A glutamate on one helix of the target, an Hpt domain-containing protein from Tepidicaulis, offers its carboxylate to a cluster of hydrogen-bond donors on a nanobody. The rest of this largely helical site mixes nonpolar and charged side chains. All structures and binding outcomes here are predicted by computation, and none is measured.

Target sequence: MSEDNADEILARAHAAVAALKEGYRAQLVQDIETLRACLHALEGEQTDAEAPLQELFVTSHNVKGQAGTFGYDLITSISELLCEFLRAKPALSDDVVLIVRAHVDALSLLVDHDVEGNGGELGTEVVEKLKRLQEAA

Starting nanobody: EVQLVESGGGLVQAGGSLRLSCAASGSISNIFFTGWYRQAPGKQRVVVASISPSGNTLYSNSVKGRFTISRDNAKNTVYLQMNSLKPEDTAVYYCWLLTLNFKSYWGQGTQVTVSS

Predicted complex (target, then binder):
């Protein structure tokens, strides 16, 4: 196989990976919109909080499972914090709504800025604040 | 009970500079992130820049290298220095603030118009 053929195959592989990452970014934006919609449902008067809490859990679990593959390590960490909080199936309260809002708003900010990797010092700052919020509950 | 007031907008020629200010009042001891969004006519409001309490900054790719966000904690004011302005920077610029309990507040907006 000539070097020109190998370079061409590698270039096609890189383009395919880039296309997959762009598709995932669109999915990540959709997942954050789903989290926002669920948060809005929790903040309103509700007769059934089970459905939005379950969808928050499923959606955060999906983000946790997928985002790291595409280099979104900080988003993965925050989604894991939210997912683990919801795994305990907390009863709806003002504190639960506050905690959910904090994680969803943090994720929204980071997705708005397209933050990849662990976010460095900013990422540490966000994760520490969210952990302290969960601990105070 | 946090109020945000923007100033510094206006009309400027391409290549020019503007400095936006946003003063926060009310229960402001609990600020987490603050920053700027902008909304062009007929478009969604999009993030421009954000700054953390420790001074860590984020910029959208479209403004990186041209805009600088800063804050003055003593004055409870955030600034956006906008250099090398382009017509595509024309928008209403909104100050935005996220508190430590993760509640968002928005200013009224200030118009920035960049002519060719």
């Amino acid at each position: 196989m000539s070097e020109d053929n190998a370079d061409e195959i590698l270039a096609r592989a890189h383009a395919a990976v880039a296309a997959l990452k762009e598709g995932y970014r669109a999915q990540l934006v959709q997942d954050i919109e789903t989290l926002r919609a669920c948060l809005h449902a929790l903040e309103g008067e509700q007769t059934d909080a089970e459905a939005p809490l379950q969808e928050l859990f499923v959606t955060s679990h999906n983000v946790k499972g997928q985002a790291g593959t595409f280099g979104y390590d900080l988003i993965t960490s925050i989604s894991e914090l939210l997912c683990e909080f919801l795994r305990a199936k907390p009863a709806l309260s003002d504190d639960v709504v506050l905690i959910v809002r904090a994680h969803v708003d943090a994720l929204s900010l980071l997705v708005d800025h397209d933050v990849e990797g662990n976010g460095g010092e900013l990422g540490t700052e966000v994760v520490e604040k969210l952990k302290r919020l969960q601990e105070a509950a | 009970e946090v109020q945000l007031v923007e100033s510094g907008g206006g009309l400027v020629q391409a290549g020019g500079s503007l400095r936006l200010s946003c003063a926060a009042s009310g229960s402001i001891s609990n600020i987490f992130f603050t920053g700027w969004y902008r909304q062009a006519p007929g478009k969604q409001r999009v993030v421009v820049a954000s700054i953390s309490p420790s001074g860590n900054t984020l910029y959208s790719n479209s403004v990186k290298g041209r805009f600088t966000i800063s804050r003055d904690n003593a004055k409870n004011t955030v600034y956006l220095q906008m250099n090398s302005l382009k017509p595509e920077d024309t928008a209403v610029y909104y100050c935005w603030l996220l508190t430590l309990n993760f509640k968002s507040y928005w200013g009224q907006g200030t118009q920035v118009t960049v002519s060719s």

Numbering is sequential along each chain and follows no antibody scheme. At the outset, the binder's CDR2 loop meets that glutamate, Glu125, along with target His113 and Leu122. CDR1 and CDR3 lay mostly nonpolar side chains against the helices, while the framework reaches target Asp112. Each variant is compared with the baseline, the best design up to that point.

## Variant 1: S52T

S52T, in CDR2, is superior by the score and becomes the baseline. Ser52 hydrogen-bonds to target Glu125. Threonine keeps that bond and adds packing against target Leu122 and Glu125, plausibly through its extra methyl group. Elsewhere, binder Phe102 gains contact with target Arg101.

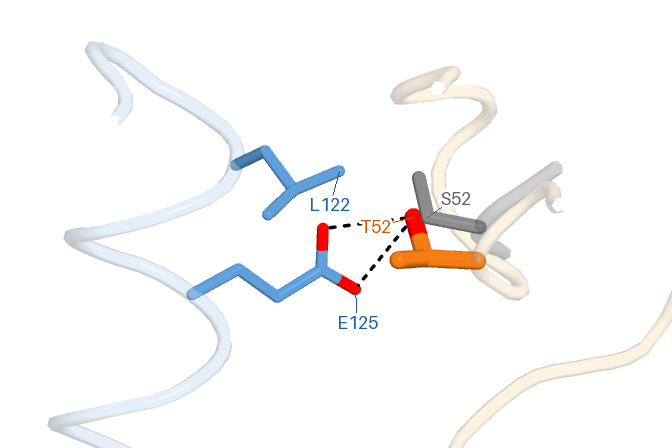
S52T beside target Leu122 and Glu125, with the old side chain gray, the new one orange and target residues blue. Throughout, dashed lines are the polar contacts of just the one model drawn; the description keeps to bonds found in a majority of the models.

## Variant 2: L58Y/L100V

The predicted effect of L58Y/L100V is strongly negative, and no reliable pose emerges. In the baseline, CDR2 Leu58 nestles against target His113, Val115 and Leu122, while CDR3 Leu100 rests on target Lys129. Tyrosine might crowd the first site and valine fall short of the second, but the pair cannot separate these possibilities.

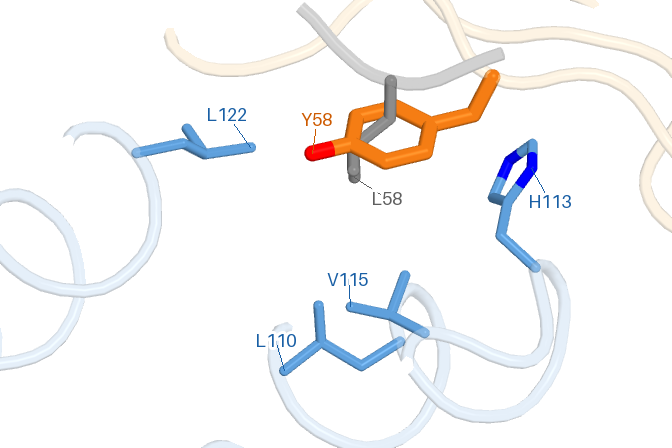
L58Y with target Leu110, His113, Val115 and Leu122.

## Variant 3: N56S

N56S is far inferior by the score, leaving the binder's placement uncertain. Asn56 in CDR2 lies against target Glu121 and Leu122 and hydrogen-bonds to Glu125. Serine is also polar, but is probably too short to do both jobs.

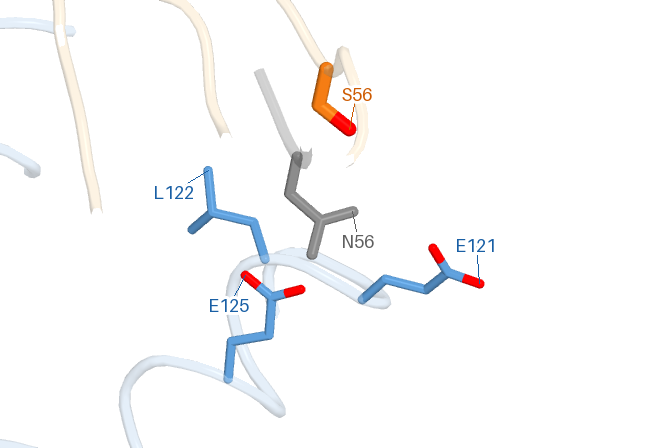
N56S with target Glu121, Leu122 and Glu125.

## Variant 4: S50Y/T52N

With S50Y/T52N, the predicted effect is sharply negative and the model finds no dependable arrangement. Both changes remove small CDR2 hydroxyl residues, which bond to target His113 and Glu125 respectively. A bulky ring at 50 or an amide at 52 may fit poorly, and either could be responsible.

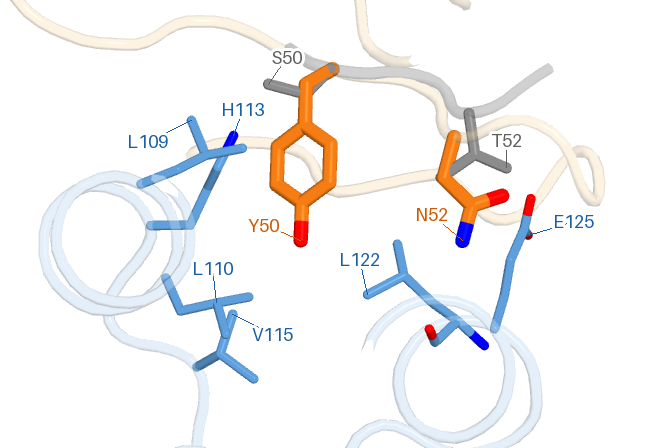
S50Y/T52N laid onto the earlier design's pose, with target Leu109, His113, Leu122 and Glu125 among the residues drawn.

## Variant 5: S54Y

S54Y proves much inferior by the score and yields no convincing complex. Ser54 in CDR2 hydrogen-bonds to target Glu125. Tyrosine retains a hydroxyl but holds it much farther from the backbone, likely beyond where this carboxylate can use it.

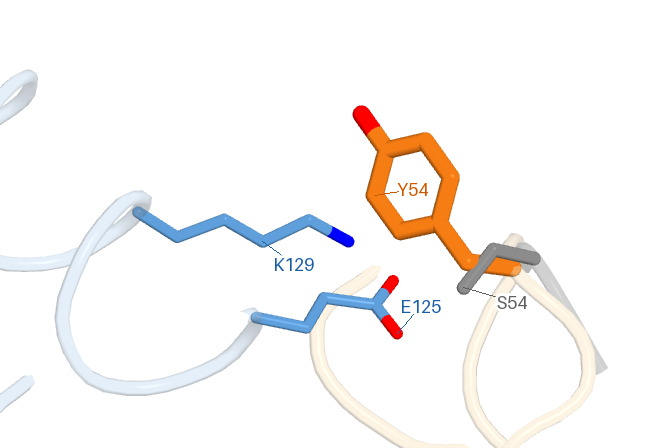
S54Y laid onto the earlier design's pose, near target Glu125 and Lys129.

## Variant 6: T52I

For T52I, the predicted effect is heavily negative, with no trustworthy pose. Isoleucine is branched like threonine, but it is larger and cannot donate a side-chain hydrogen bond to target Glu125. Nonpolar bulk beside target Leu122 apparently cannot replace the hydroxyl.

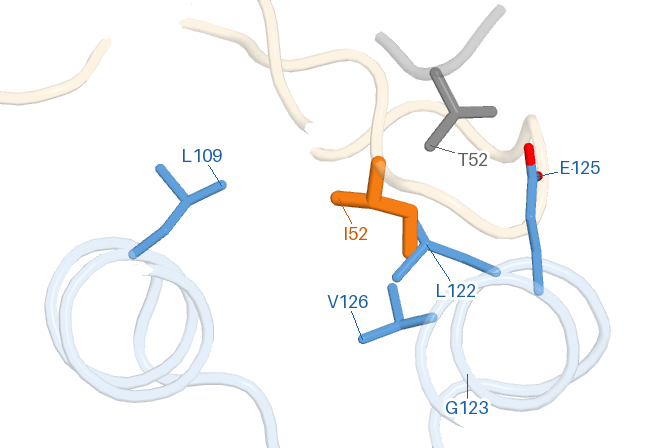
T52I laid onto the earlier design's pose, with target Leu122, Glu125 and Val126 among its neighbours.

## Variant 7: L98K

L98K, in CDR3, has a positive predicted effect and joins S52T in the baseline. Leu98 only grazes target Asp105, whereas lysine lies against it and forms a salt bridge. Pairing that charge seems to outweigh a lost contact between binder Phe33 and target Leu122.

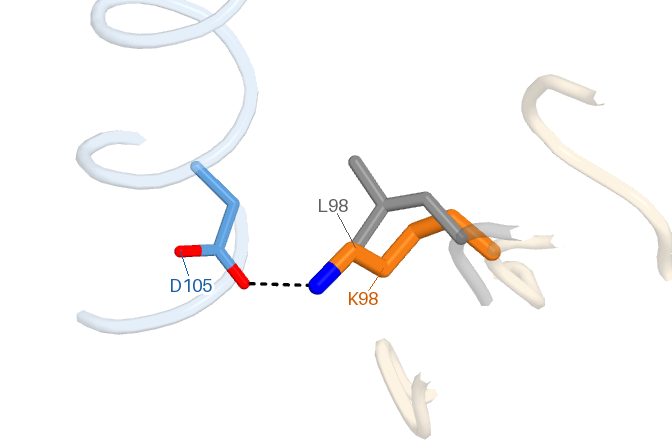
L98K with target Asp105.

## Variant 8: L58Y

On its own, L58Y is far inferior by the score, and the binding mode is unresolved. This change therefore needs no help from L100V to do damage. The spot between target His113, Val115 and Leu122 probably suits leucine better than a long, flat ring with a polar tip.

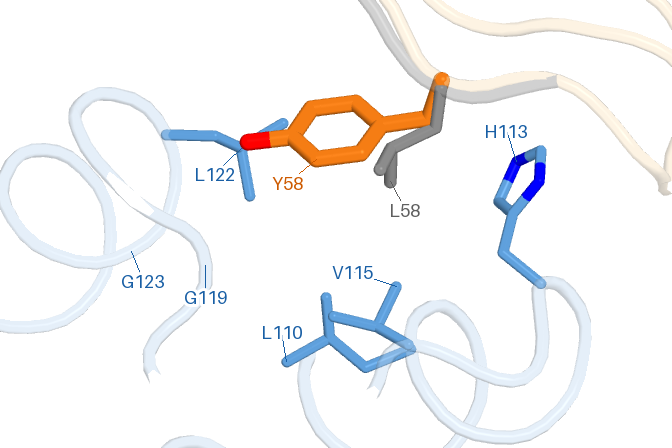
L58Y laid onto the earlier design's pose, among target residues including His113, Val115 and Leu122.

## Variant 9: L58I/F102Q

L58I/F102Q has a large negative predicted effect and gives no well-defined complex. Isoleucine keeps the volume of Leu58 but branches nearer the backbone. Glutamine replaces a CDR3 ring that covers target Arg101, Ala102 and Asp105. Altered shape, lost aromatic surface or both could explain the result.

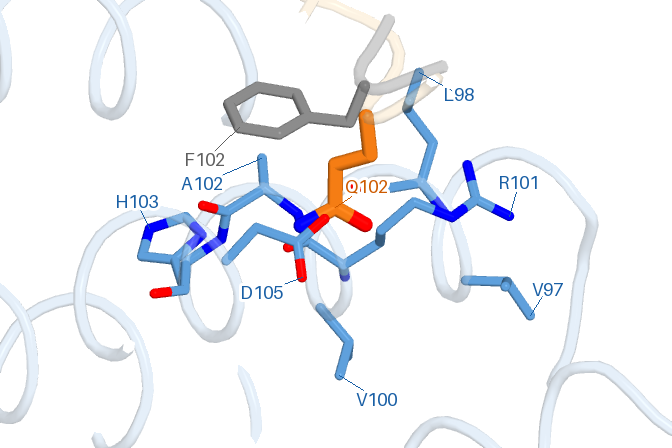
F102Q laid onto the earlier design's pose, near target residues including Arg101, Ala102 and Asp105.

## Variant 10: F32P/L58F

By the score, F32P/L58F is greatly inferior, and no pose can be relied on. Proline removes the CDR1 ring resting on target Val126 and Lys129 and constrains the backbone. Phenylalanine at 58 may fit badly, as tyrosine seems to, although its share of the loss is unknown.

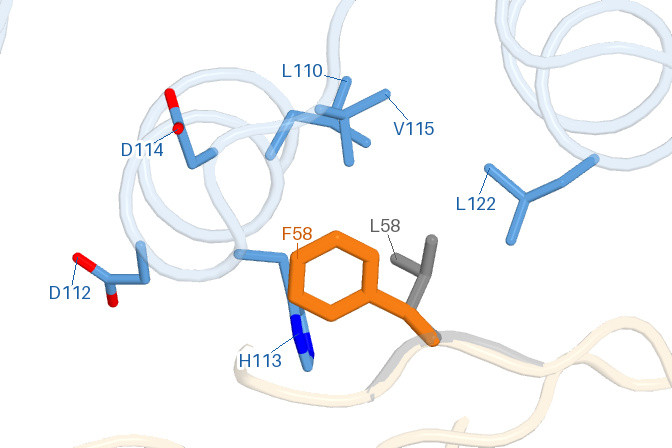
L58F laid onto the earlier design's pose, with target His113, Val115 and Leu122 among the residues drawn.

## Variant 11: P53S/T57A

The predicted effect of P53S/T57A is positive, and both CDR2 changes are carried forward. Pro53 merely brushes target Glu125, while serine hydrogen-bonds to it. Position 57 goes from marginal contact with target Leu122 to no consistent contact, and binder Ser50 now meets target Leu109. The added bond is a plausible cause, though neither change is tested alone.

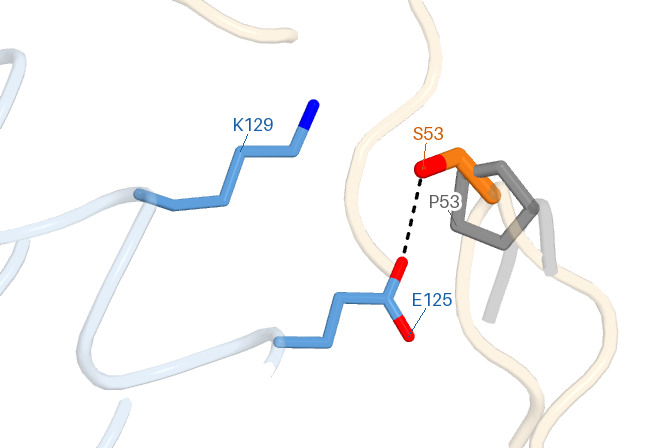
P53S with target Glu125 and Lys129.

## Variant 12: F32L/Y59N

F32L/Y59N is inferior by the score, by a wide margin. Leu32 still reaches target Lys129 but loses Val126, and CDR2 position 59 only skims target His113 before and after. Binder Ser53 gains a hydrogen bond to Lys129, while Ser50 loses contact with target Leu109. Reduced nonpolar packing may be the cost, but the two changes remain confounded.

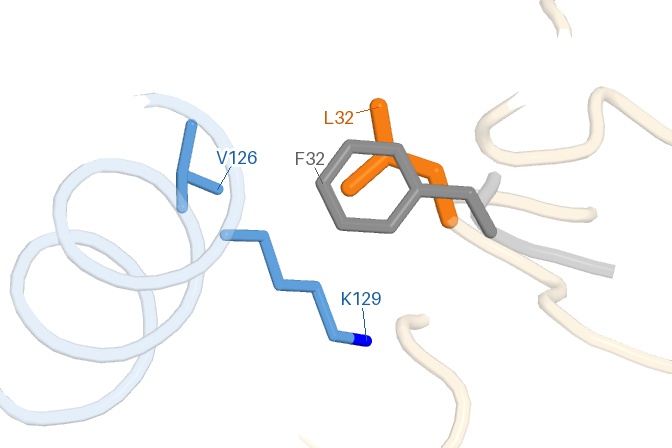
F32L with target Val126 and Lys129.

## Variant 13: Y59F

Y59F has an essentially neutral predicted effect, so the baseline keeps tyrosine. Either ring makes only glancing contact with target His113, suggesting that the hydroxyl contributes little.

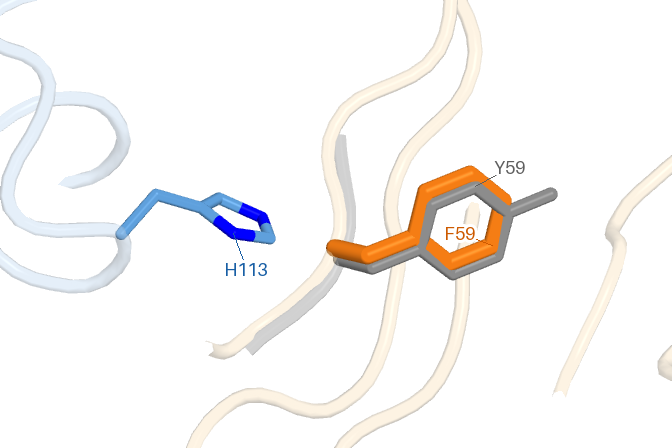
Y59F with target His113.

## Variant 14: T52S

The reversion T52S is inferior by the score. Serine preserves the bond to target Glu125 but gives up threonine's packing on it and on Leu122. Binder Phe33 regains target Leu122 and Ser53 bonds to target Lys129, while Ser50 loses target Leu109. As in the first variant, the methyl group appears useful.

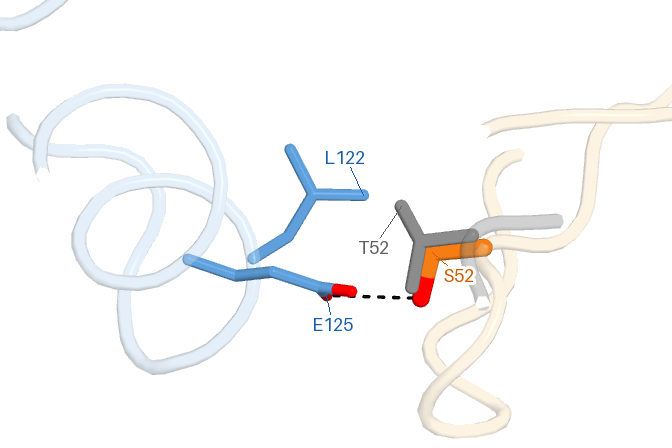
T52S with target Leu122 and Glu125.

## Variant 15: N56Y/Y59E

For N56Y/Y59E, the predicted effect is strongly negative. Tyr56 still lies against target Glu121 and Leu122, but its hydrogen bond goes to Glu121 instead of Glu125. Glu59 remains at the fringe of target His113, and binder Ser50 loses target Leu109. Giving up the Glu125 bond may matter, as may adding negative charge near an acidic surface.

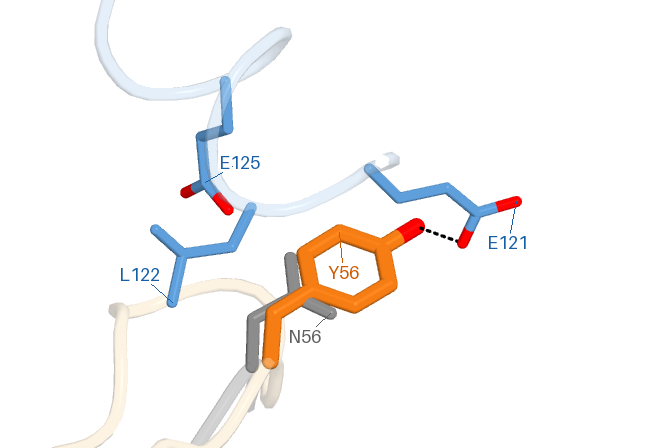
N56Y with target Glu121, Leu122 and Glu125.

## What the target favors

The best design carries S52T/P53S/T57A/L98K. It is far superior to the start by the score, and its interface is predicted with confidence.

Final nanobody: EVQLVESGGGLVQAGGSLRLSCAASGSISNIFFTGWYRQAPGKQRVVVASITSSGNALYSNSVKGRFTISRDNAKNTVYLQMNSLKPEDTAVYYCWLKTLNFKSYWGQGTQVTVSS

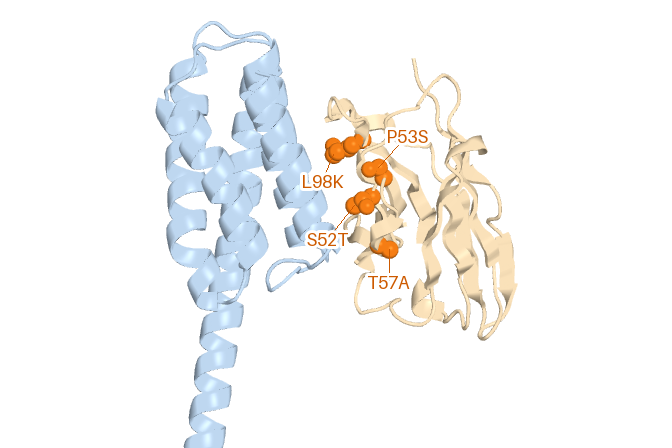
The final complex, with the target pale blue, the binder pale orange and side chains that differ from the start as orange spheres.

The predictions favor compact hydrogen-bond donors around target Glu125, supplied by binder Thr52, Ser53, Ser54 and Asn56. Threonine suits position 52 best of those tried, combining a hydroxyl with packing on target Leu122. Target Asp105 favors a positive partner, Lys98, and the patch formed by His113, Val115 and Leu122 favors leucine at binder position 58.

Other contacts persist, though their value is not isolated. Binder Ser50 and Tyr37 hydrogen-bond to target His113 and Asp112 respectively. Aromatic rings cover the helices: Phe32 on target Val126 and Lys129, Phe33 on Leu109 and Val126, Trp96 on Leu109, and Phe102 on Arg101, Ala102 and Leu133.

The predictions argue against tyrosine at binder positions 54 and 58, isoleucine at 52 and serine at 56. Peripheral position 59 tolerates losing its hydroxyl, but the favored design keeps close-fitting polar side chains around Glu125 with nonpolar packing beside them.